A nanobody against an Mce-associated membrane protein from Pseudonocardia

The nanobody covered a mixed surface on its target, an Mce-associated membrane protein from Pseudonocardia: a helix presenting a leucine, a long and largely polar loop, and neighboring strands. All structures and outcomes described here were computed, and none came from a binding measurement.

Target sequence: MYADFFRVSQDANAAPTARDWTAELRQLARGQALDAAVLDVQNYASLSARVDGRLGQAPAVDPAVPATNDKVSVLDCLDATGVRVLTADGRQLGDQANQSPRYRYRAEVVRDGDRWWVERAIPAPEEPC

Starting nanobody: DVQLVESGGGLVQPGGSLRLSCAASGDIFGSNFPGWYRQAPGKQRELVATILSSGRIIYADSVKGRFTISRDNAKNTVYLQMNSLRPEDTAVYYCNAPRLVARVIDGLYWGQGTLVTVSS

Predicted complex (target, then binder):
């Protein structure tokens, strides 16, 4: 569930206007994770911008947060090296020189009935890894 | 939070000029790409011009050579000088001063904008 959510979020941010990404994200996430992913796509779309490149990942169950039958905490290390935000005509927006290319990302995956959902998904760019 | 107010729109004949102003209540230096966007009826919003924190300027190809973006840090204001206006420049013009944090856009809000109408 977490890997699928992250993949669809990246696909959406790479091509924000290609289709109704909210419908696909709603199959995988809810709560803060859904709201944040939808807002990201809407922001890129409203600026006619997109993300170029793919974030590297190293996801693991967070050893500091015991898993339960209904909740798993994920600790990830994202690698944004070479990942850029581009205008529609391919020019880079923003200067990102003051930001670590690798940073922590935390997610909570919760079970409701027989299904798992990504409930929270929060980047921590102040925490390099 | 930085509040932004657009002004300077109006009705102008083709070939005319307008100067738009974007006054900020907070420090616009915190933004990675303060700039101007526009949206014509039935069209998607597009970038018009932005000044990156590095000093590099990006213009849409449709306005290059006719529009000039500038900023006055003492007045916390970004300007768009629009010359040689054409009917296709008719749109609502918005300014924004977002940040880019972990490749994510932060601080983006779309207000009312300022209407520019270029008509005979």

Numbering ran sequentially along each chain. At the outset, the binder's CDR2 loop lay against target residues Arg91 to Asp95, while CDR3 reached from the target's Tyr44 to its Pro125. Framework and CDR3 side chains together surrounded target Leu47.

The first trial made S54R+A102N. Binder Ser54 had hydrogen-bonded to target Asp95, and binder Ala102 had touched target Gln99, Tyr103 and Pro125. Swapped into the starting design, the pair boosted predicted binding, giving a new lead. Arg54 only grazed the target, whereas Asn102 kept the packing and added a hydrogen bond to the backbone of target Ser100. An amide plausibly suited that exposed backbone, though neither mutation was tested alone.

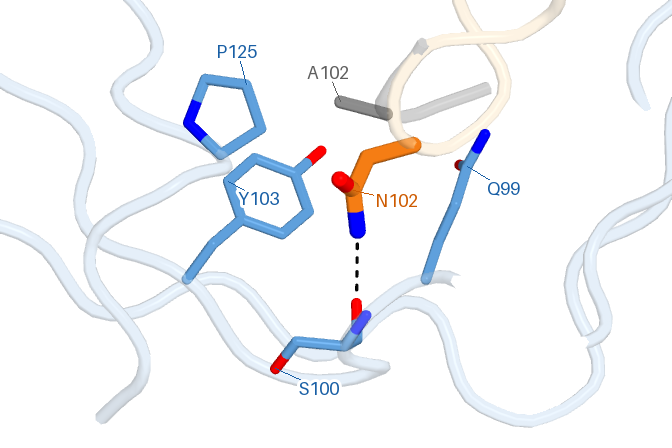
A102N near target Gln99, Ser100, Tyr103 and Pro125, with the old side chain gray, the new one orange and target residues blue. These views use one predicted model apiece and draw its polar contacts as dashes; a bond that most other predictions lack is treated as absent in the text.

The second trial, R103G, removed a binder arginine that lay against target Ala80, Val83, Val85 and Gln96 and hydrogen-bonded to the target backbone. The variant was predicted to bind far worse. No reliable complex emerged, suggesting that this lead depended on the arginine's contacts or on a backbone stiffer than glycine's.

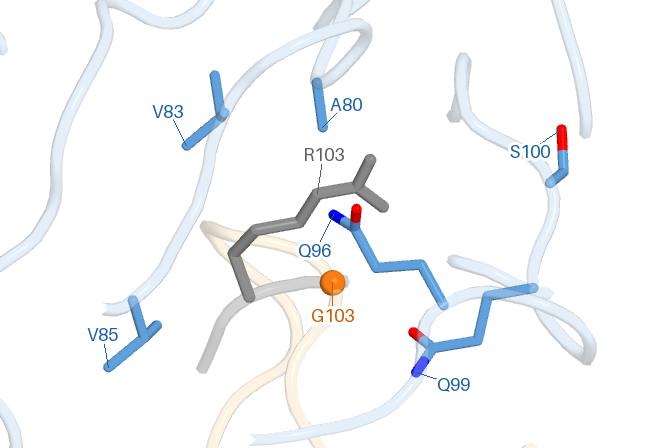
R103G beside target Ala80, Val83, Val85 and Gln96.

L52T replaced a binder leucine resting on target Gly94. With it, the binder was expected to bind about as before, and the current lead stayed. Thr52 hydrogen-bonded to target Asp95, which also gained a salt bridge from binder Arg56, but binder Arg103 lost contacts with target Tyr44 and Val83. Gains and losses may have cancelled.

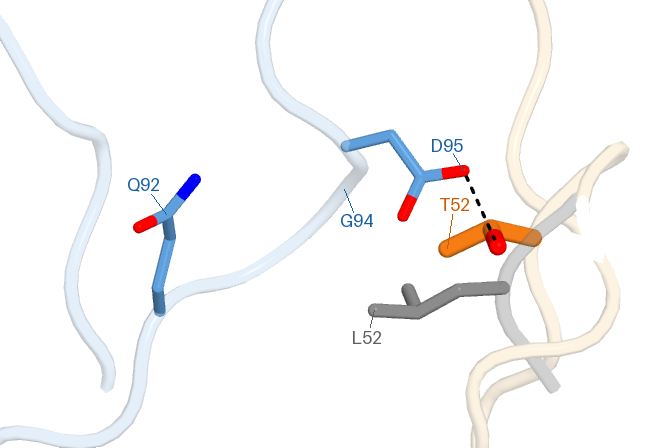
L52T beside target Gln92, Gly94 and Asp95.

N102P changed the binder asparagine that hydrogen-bonded to target Gln99 and Ser100. In the current lead, the mutation severely impaired predicted binding, leaving no dependable binding geometry. Proline lacks a backbone NH and restricts the chain, so it probably disrupted the pairing with the target loop.

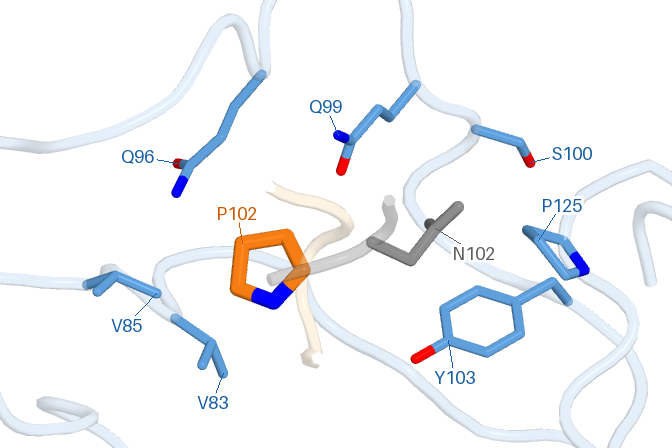
N102P among target Gln99, Ser100, Tyr103 and Pro125.

F33L exchanged a CDR1 ring that sat against target Leu93 and Gly94. The variant bound worse in the model. Leu33 scarcely reached target Gly94, and binder Leu52 lost its contact there too. The smaller side chain presumably filled this space less well.

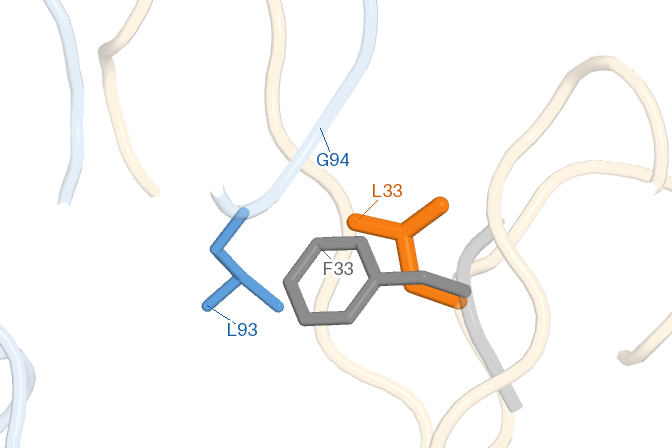
F33L beside target Leu93 and Gly94.

L100I+R103G+L108N altered CDR3 residues that touched, respectively, the target's Val85, its patch around Val83, and its Asn43 and Leu47. With these mutations, the binder was predicted to hold far more loosely. It sat differently on the target, and none of the new residues made a lasting contact. Their separate effects could not be distinguished.

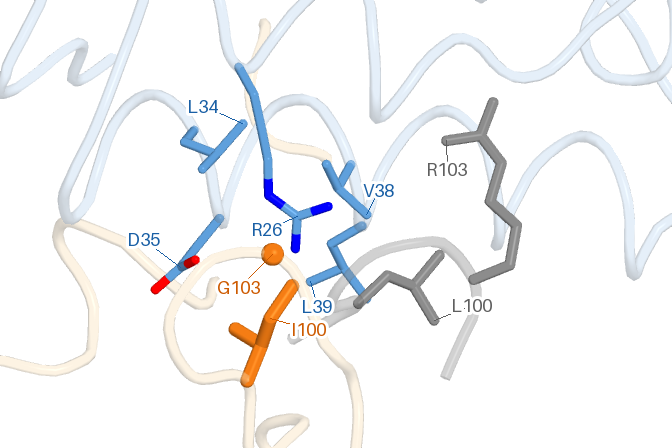
R103G and L100I, with the old binder laid onto the new pose, near target Arg26, Leu34, Asp35, Val38 and Leu39.

P98V replaced a CDR3 proline that had no consistent contact with the target. The change boosted predicted binding and entered the current lead. Val98 settled against target Leu47, and the backbone of binder Arg54 gained a hydrogen bond to target Asp95. The valine likely extended the hydrophobic cover of the helix, although releasing proline's constraint may also have helped.

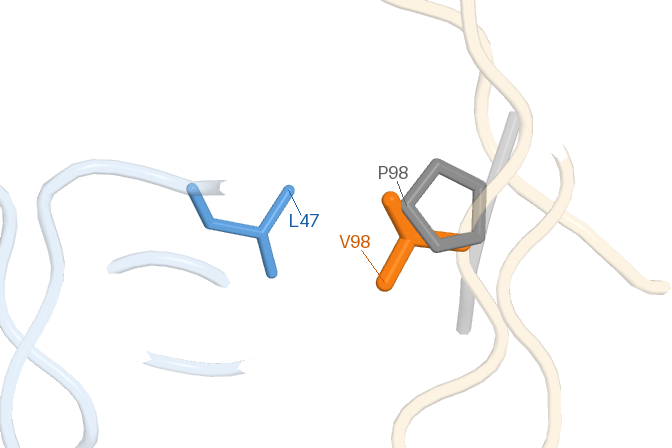
P98V beside target Leu47.

N96T+R99Q changed binder Asn96, which brushed target Leu47, and binder Arg99, which formed a salt bridge with target Glu126. The variant was computed to bind far worse. Neither replacement kept a stable contact, and binder Val101 also parted from Glu126. Losing the charge pair was a plausible cause, but N96T could have contributed.

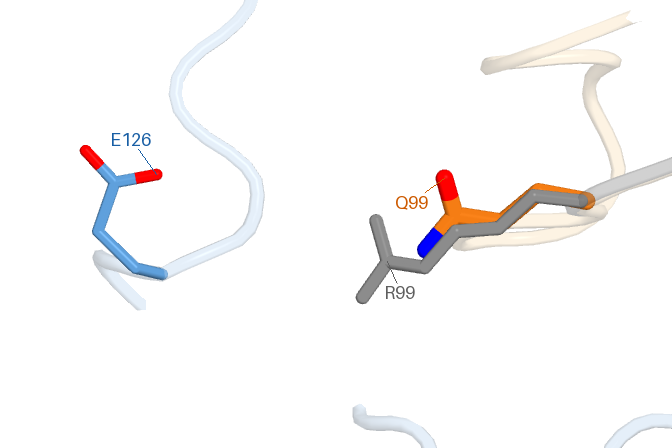
R99Q beside target Glu126.

R103G was then tried in the lead carrying Val98, where the arginine touched target Tyr44, Ala80, Val83 and Gln96. The resulting binder was predicted to hold much more loosely. It shifted, the Gly103 backbone bonding to target Asp35 while CDR2 lost contacts with target Gly94 and Asp95. The arginine apparently helped keep this lead in register.

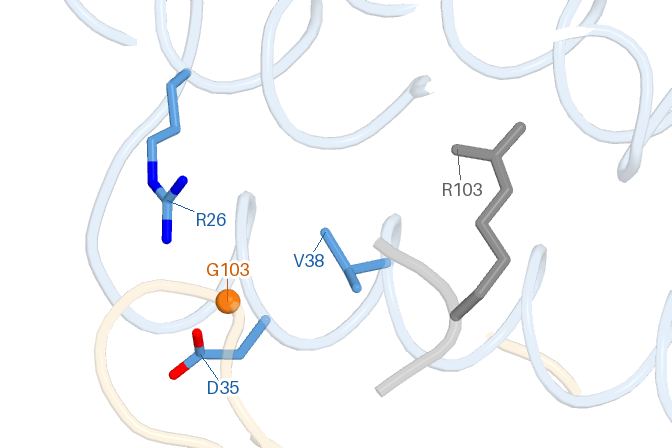
R103G, with the old binder laid onto the new pose, near target Arg26, Asp35 and Val38.

F33Y+R103N changed the same arginine together with binder Phe33, by now only lightly touching target Leu93 and Gly94. The pair impaired modelled binding. Asn103 retained a hydrogen bond to the backbone of target Val83 but lost the arginine's packing, Tyr33 made only glancing contact, and CDR2 lost bonds to target Asp95. Either mutation might have been responsible.

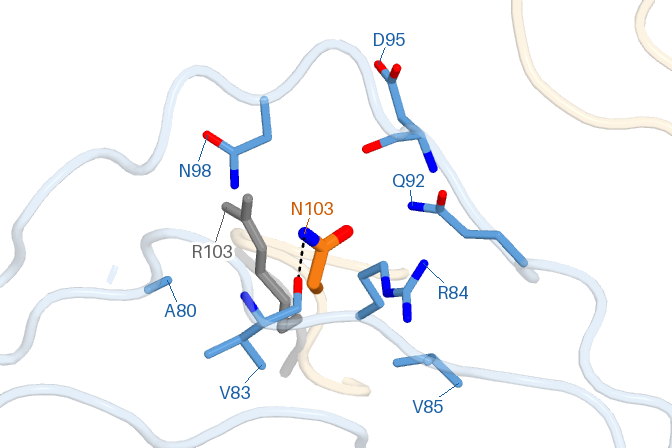
R103N near target Ala80, Val83, Arg84 and Val85.

V101H replaced a binder valine lying against target Pro125 and Glu126. The variant was predicted to bind worse. His101 kept those contacts, reached target Gln99 and hydrogen-bonded to the Pro125 backbone, while binder Arg54 lost its bond to target Asp95. The contacts did not clearly explain the decline.

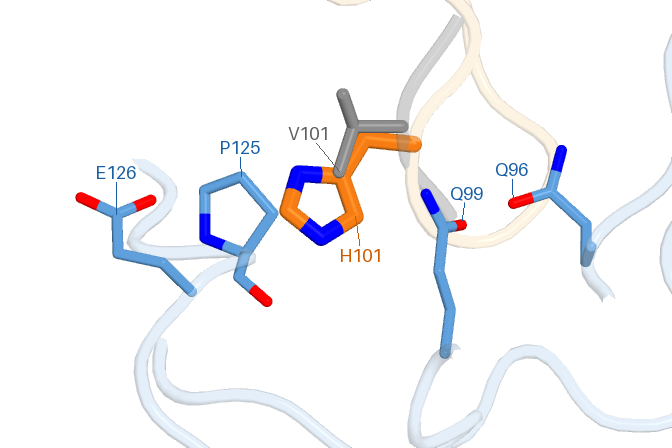
V101H among target Gln96, Gln99, Pro125 and Glu126.

T50M+L52Y+L108P involved binder Thr50, which grazed target Leu93, binder Leu52 on target Gly94, and binder Leu108 on the target helix. Once mutated, the binder was expected to bind far more loosely, and it could not be placed with confidence. Crowding by the larger CDR2 residues and distortion of CDR3 by proline were both possible causes.

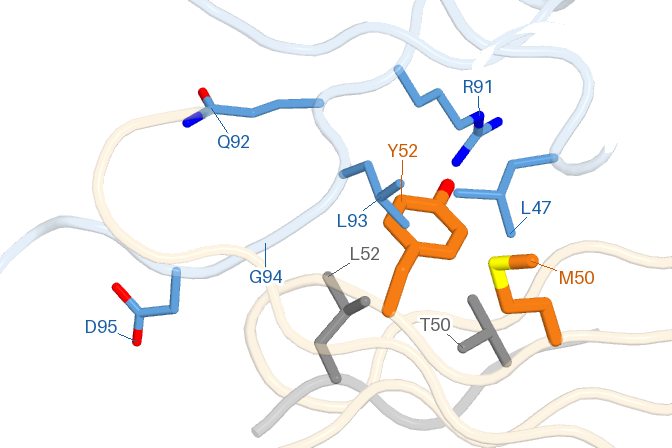
L52Y and T50M near target Leu47 and Arg91 to Asp95.

V98I enlarged the binder valine that touched target Leu47. In the current lead, this impaired predicted binding. Ile98 still met that leucine, but CDR2 lost contacts with target Gly94 and Asp95. The extra carbon may have nudged the binder away from the loop.

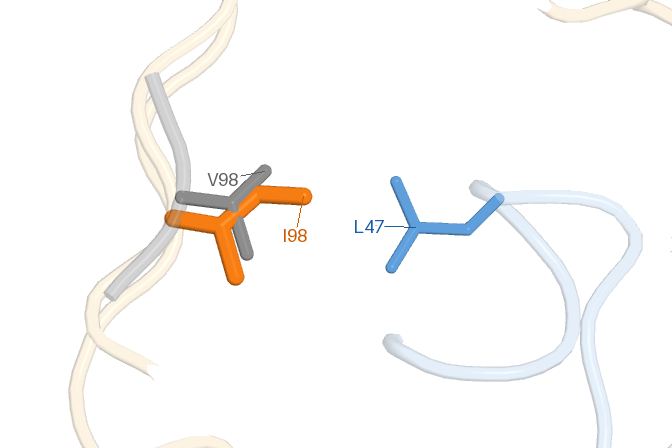
V98I beside target Leu47.

S31D+L52T+D106T changed binder Ser31, which had no lasting contact, binder Leu52 on target Gly94, and binder Asp106, which lay near the similarly charged target Glu126. The variant was predicted to bind better and became the current lead. Thr52 hydrogen-bonded to target Asp95, Thr106 brushed target Pro125, and Asp31 stayed out of the interface. The binder's own Leu47 also met target Thr87. Because L52T alone had been neutral in an earlier lead, relief of charge repulsion was an attractive explanation, though no variant isolated it.

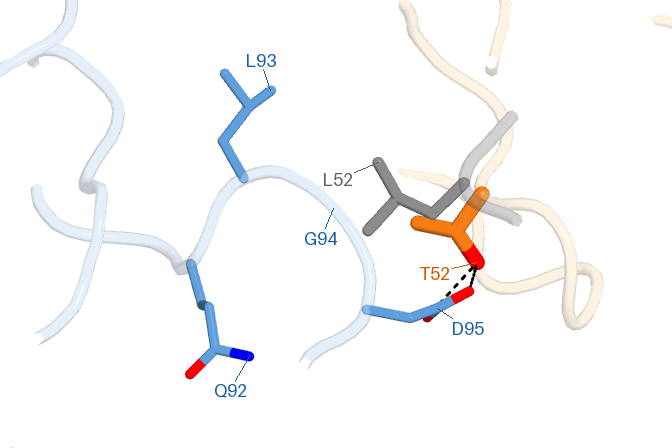
L52T beside target Gln92, Leu93, Gly94 and Asp95.

R103G was applied to this new lead, in which the arginine lay against target Ala80, Val83, Val85 and Gln96. The binder was predicted to hold the target more tightly, and the mutation was kept. Gly103 preserved the backbone hydrogen bond to target Tyr44. Binder Arg56 gained a salt bridge to target Asp95, while binder Leu100 and Asn102 reached target Leu93 and Ala80, respectively. The preceding three mutations had perhaps secured the pose enough that removing the long side chain let its neighbors settle closer.

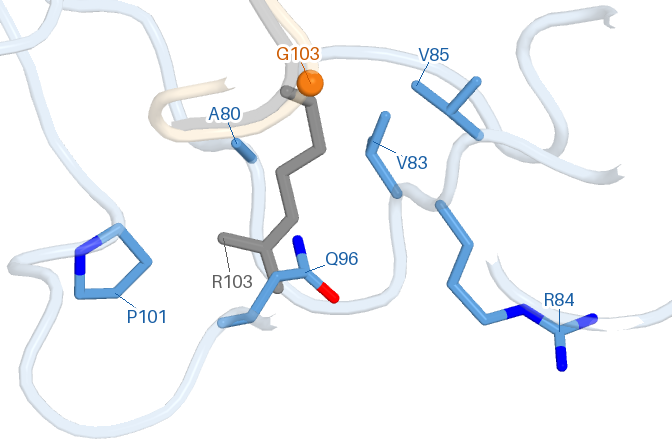
R103G near target Ala80, Val83, Val85, Gln96 and Pro101.

L108H replaced the binder leucine resting on target Asn43 and Leu47. Swapped into the current lead, it greatly impaired predicted binding, and no convincing complex formed. A polar ring was probably a poor match for this hydrophobic contact, consistent with the earlier combinations containing Asn108 or Pro108.

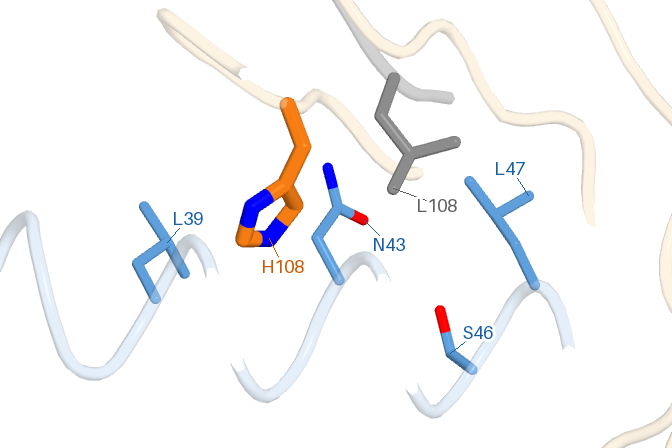
L108H beside target Leu39, Asn43, Ser46 and Leu47.

L100I altered a binder leucine that touched target Val85 and Leu93 and bonded through its backbone to target Gln99. The variant was predicted to bind about as well and was not retained. Ile100 kept the packing without the hydrogen bond, and binder Val98 lost touch with target Leu47. Similar hydrophobic bulk seemed sufficient here.

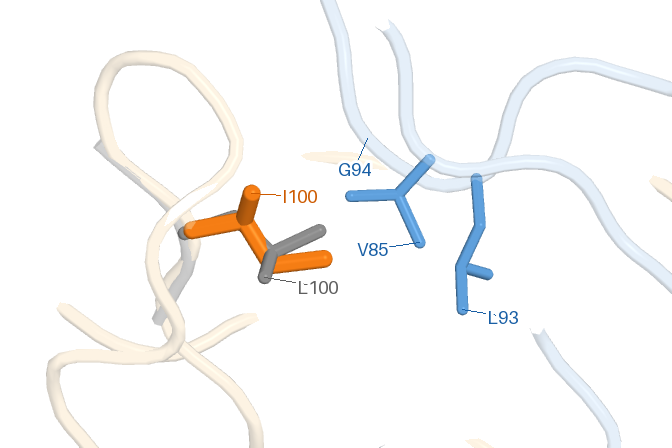
L100I beside target Val85, Leu93 and Gly94.

The best design overall carried S31D+L52T+S54R+P98V+A102N+R103G+D106T. It was predicted to bind far better than the starting nanobody, with a confidently modelled interface.

Final nanobody: DVQLVESGGGLVQPGGSLRLSCAASGDIFGDNFPGWYRQAPGKQRELVATITSRGRIIYADSVKGRFTISRDNAKNTVYLQMNSLRPEDTAVYYCNAVRLVNGVITGLYWGQGTLVTVSS

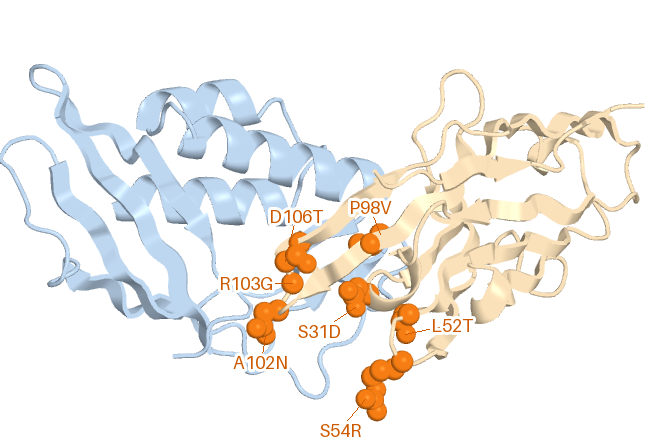
The final complex, with the target pale blue, the binder pale orange and side chains that differ from the start as orange spheres.

Taken together, the predictions favored a hydrophobic cover for target Leu47, supplied by binder Tyr37, Val98, Leu108 and Trp110. Along the target loop, they favored binder Phe33 against Leu93 and Gly94, with polar partners for Asp95 from binder Thr52, Arg56 and the CDR2 backbone. In CDR3, the preferred design placed leucine at position 100, where isoleucine also served, and used Asn102 to bond to the target backbone. Near target Glu126, it offered a positive Arg99, a compact Val101 and an uncharged Thr106.

The predictions disfavored proline at binder position 102, histidine at 101 or 108, isoleucine at 98, leucine at 33, and the combination that removed Arg99. Position 103 depended on context: glycine was favored over arginine only after S31D+L52T+D106T was in place, so a mutation rejected in one lead could merit another trial once the interface had changed.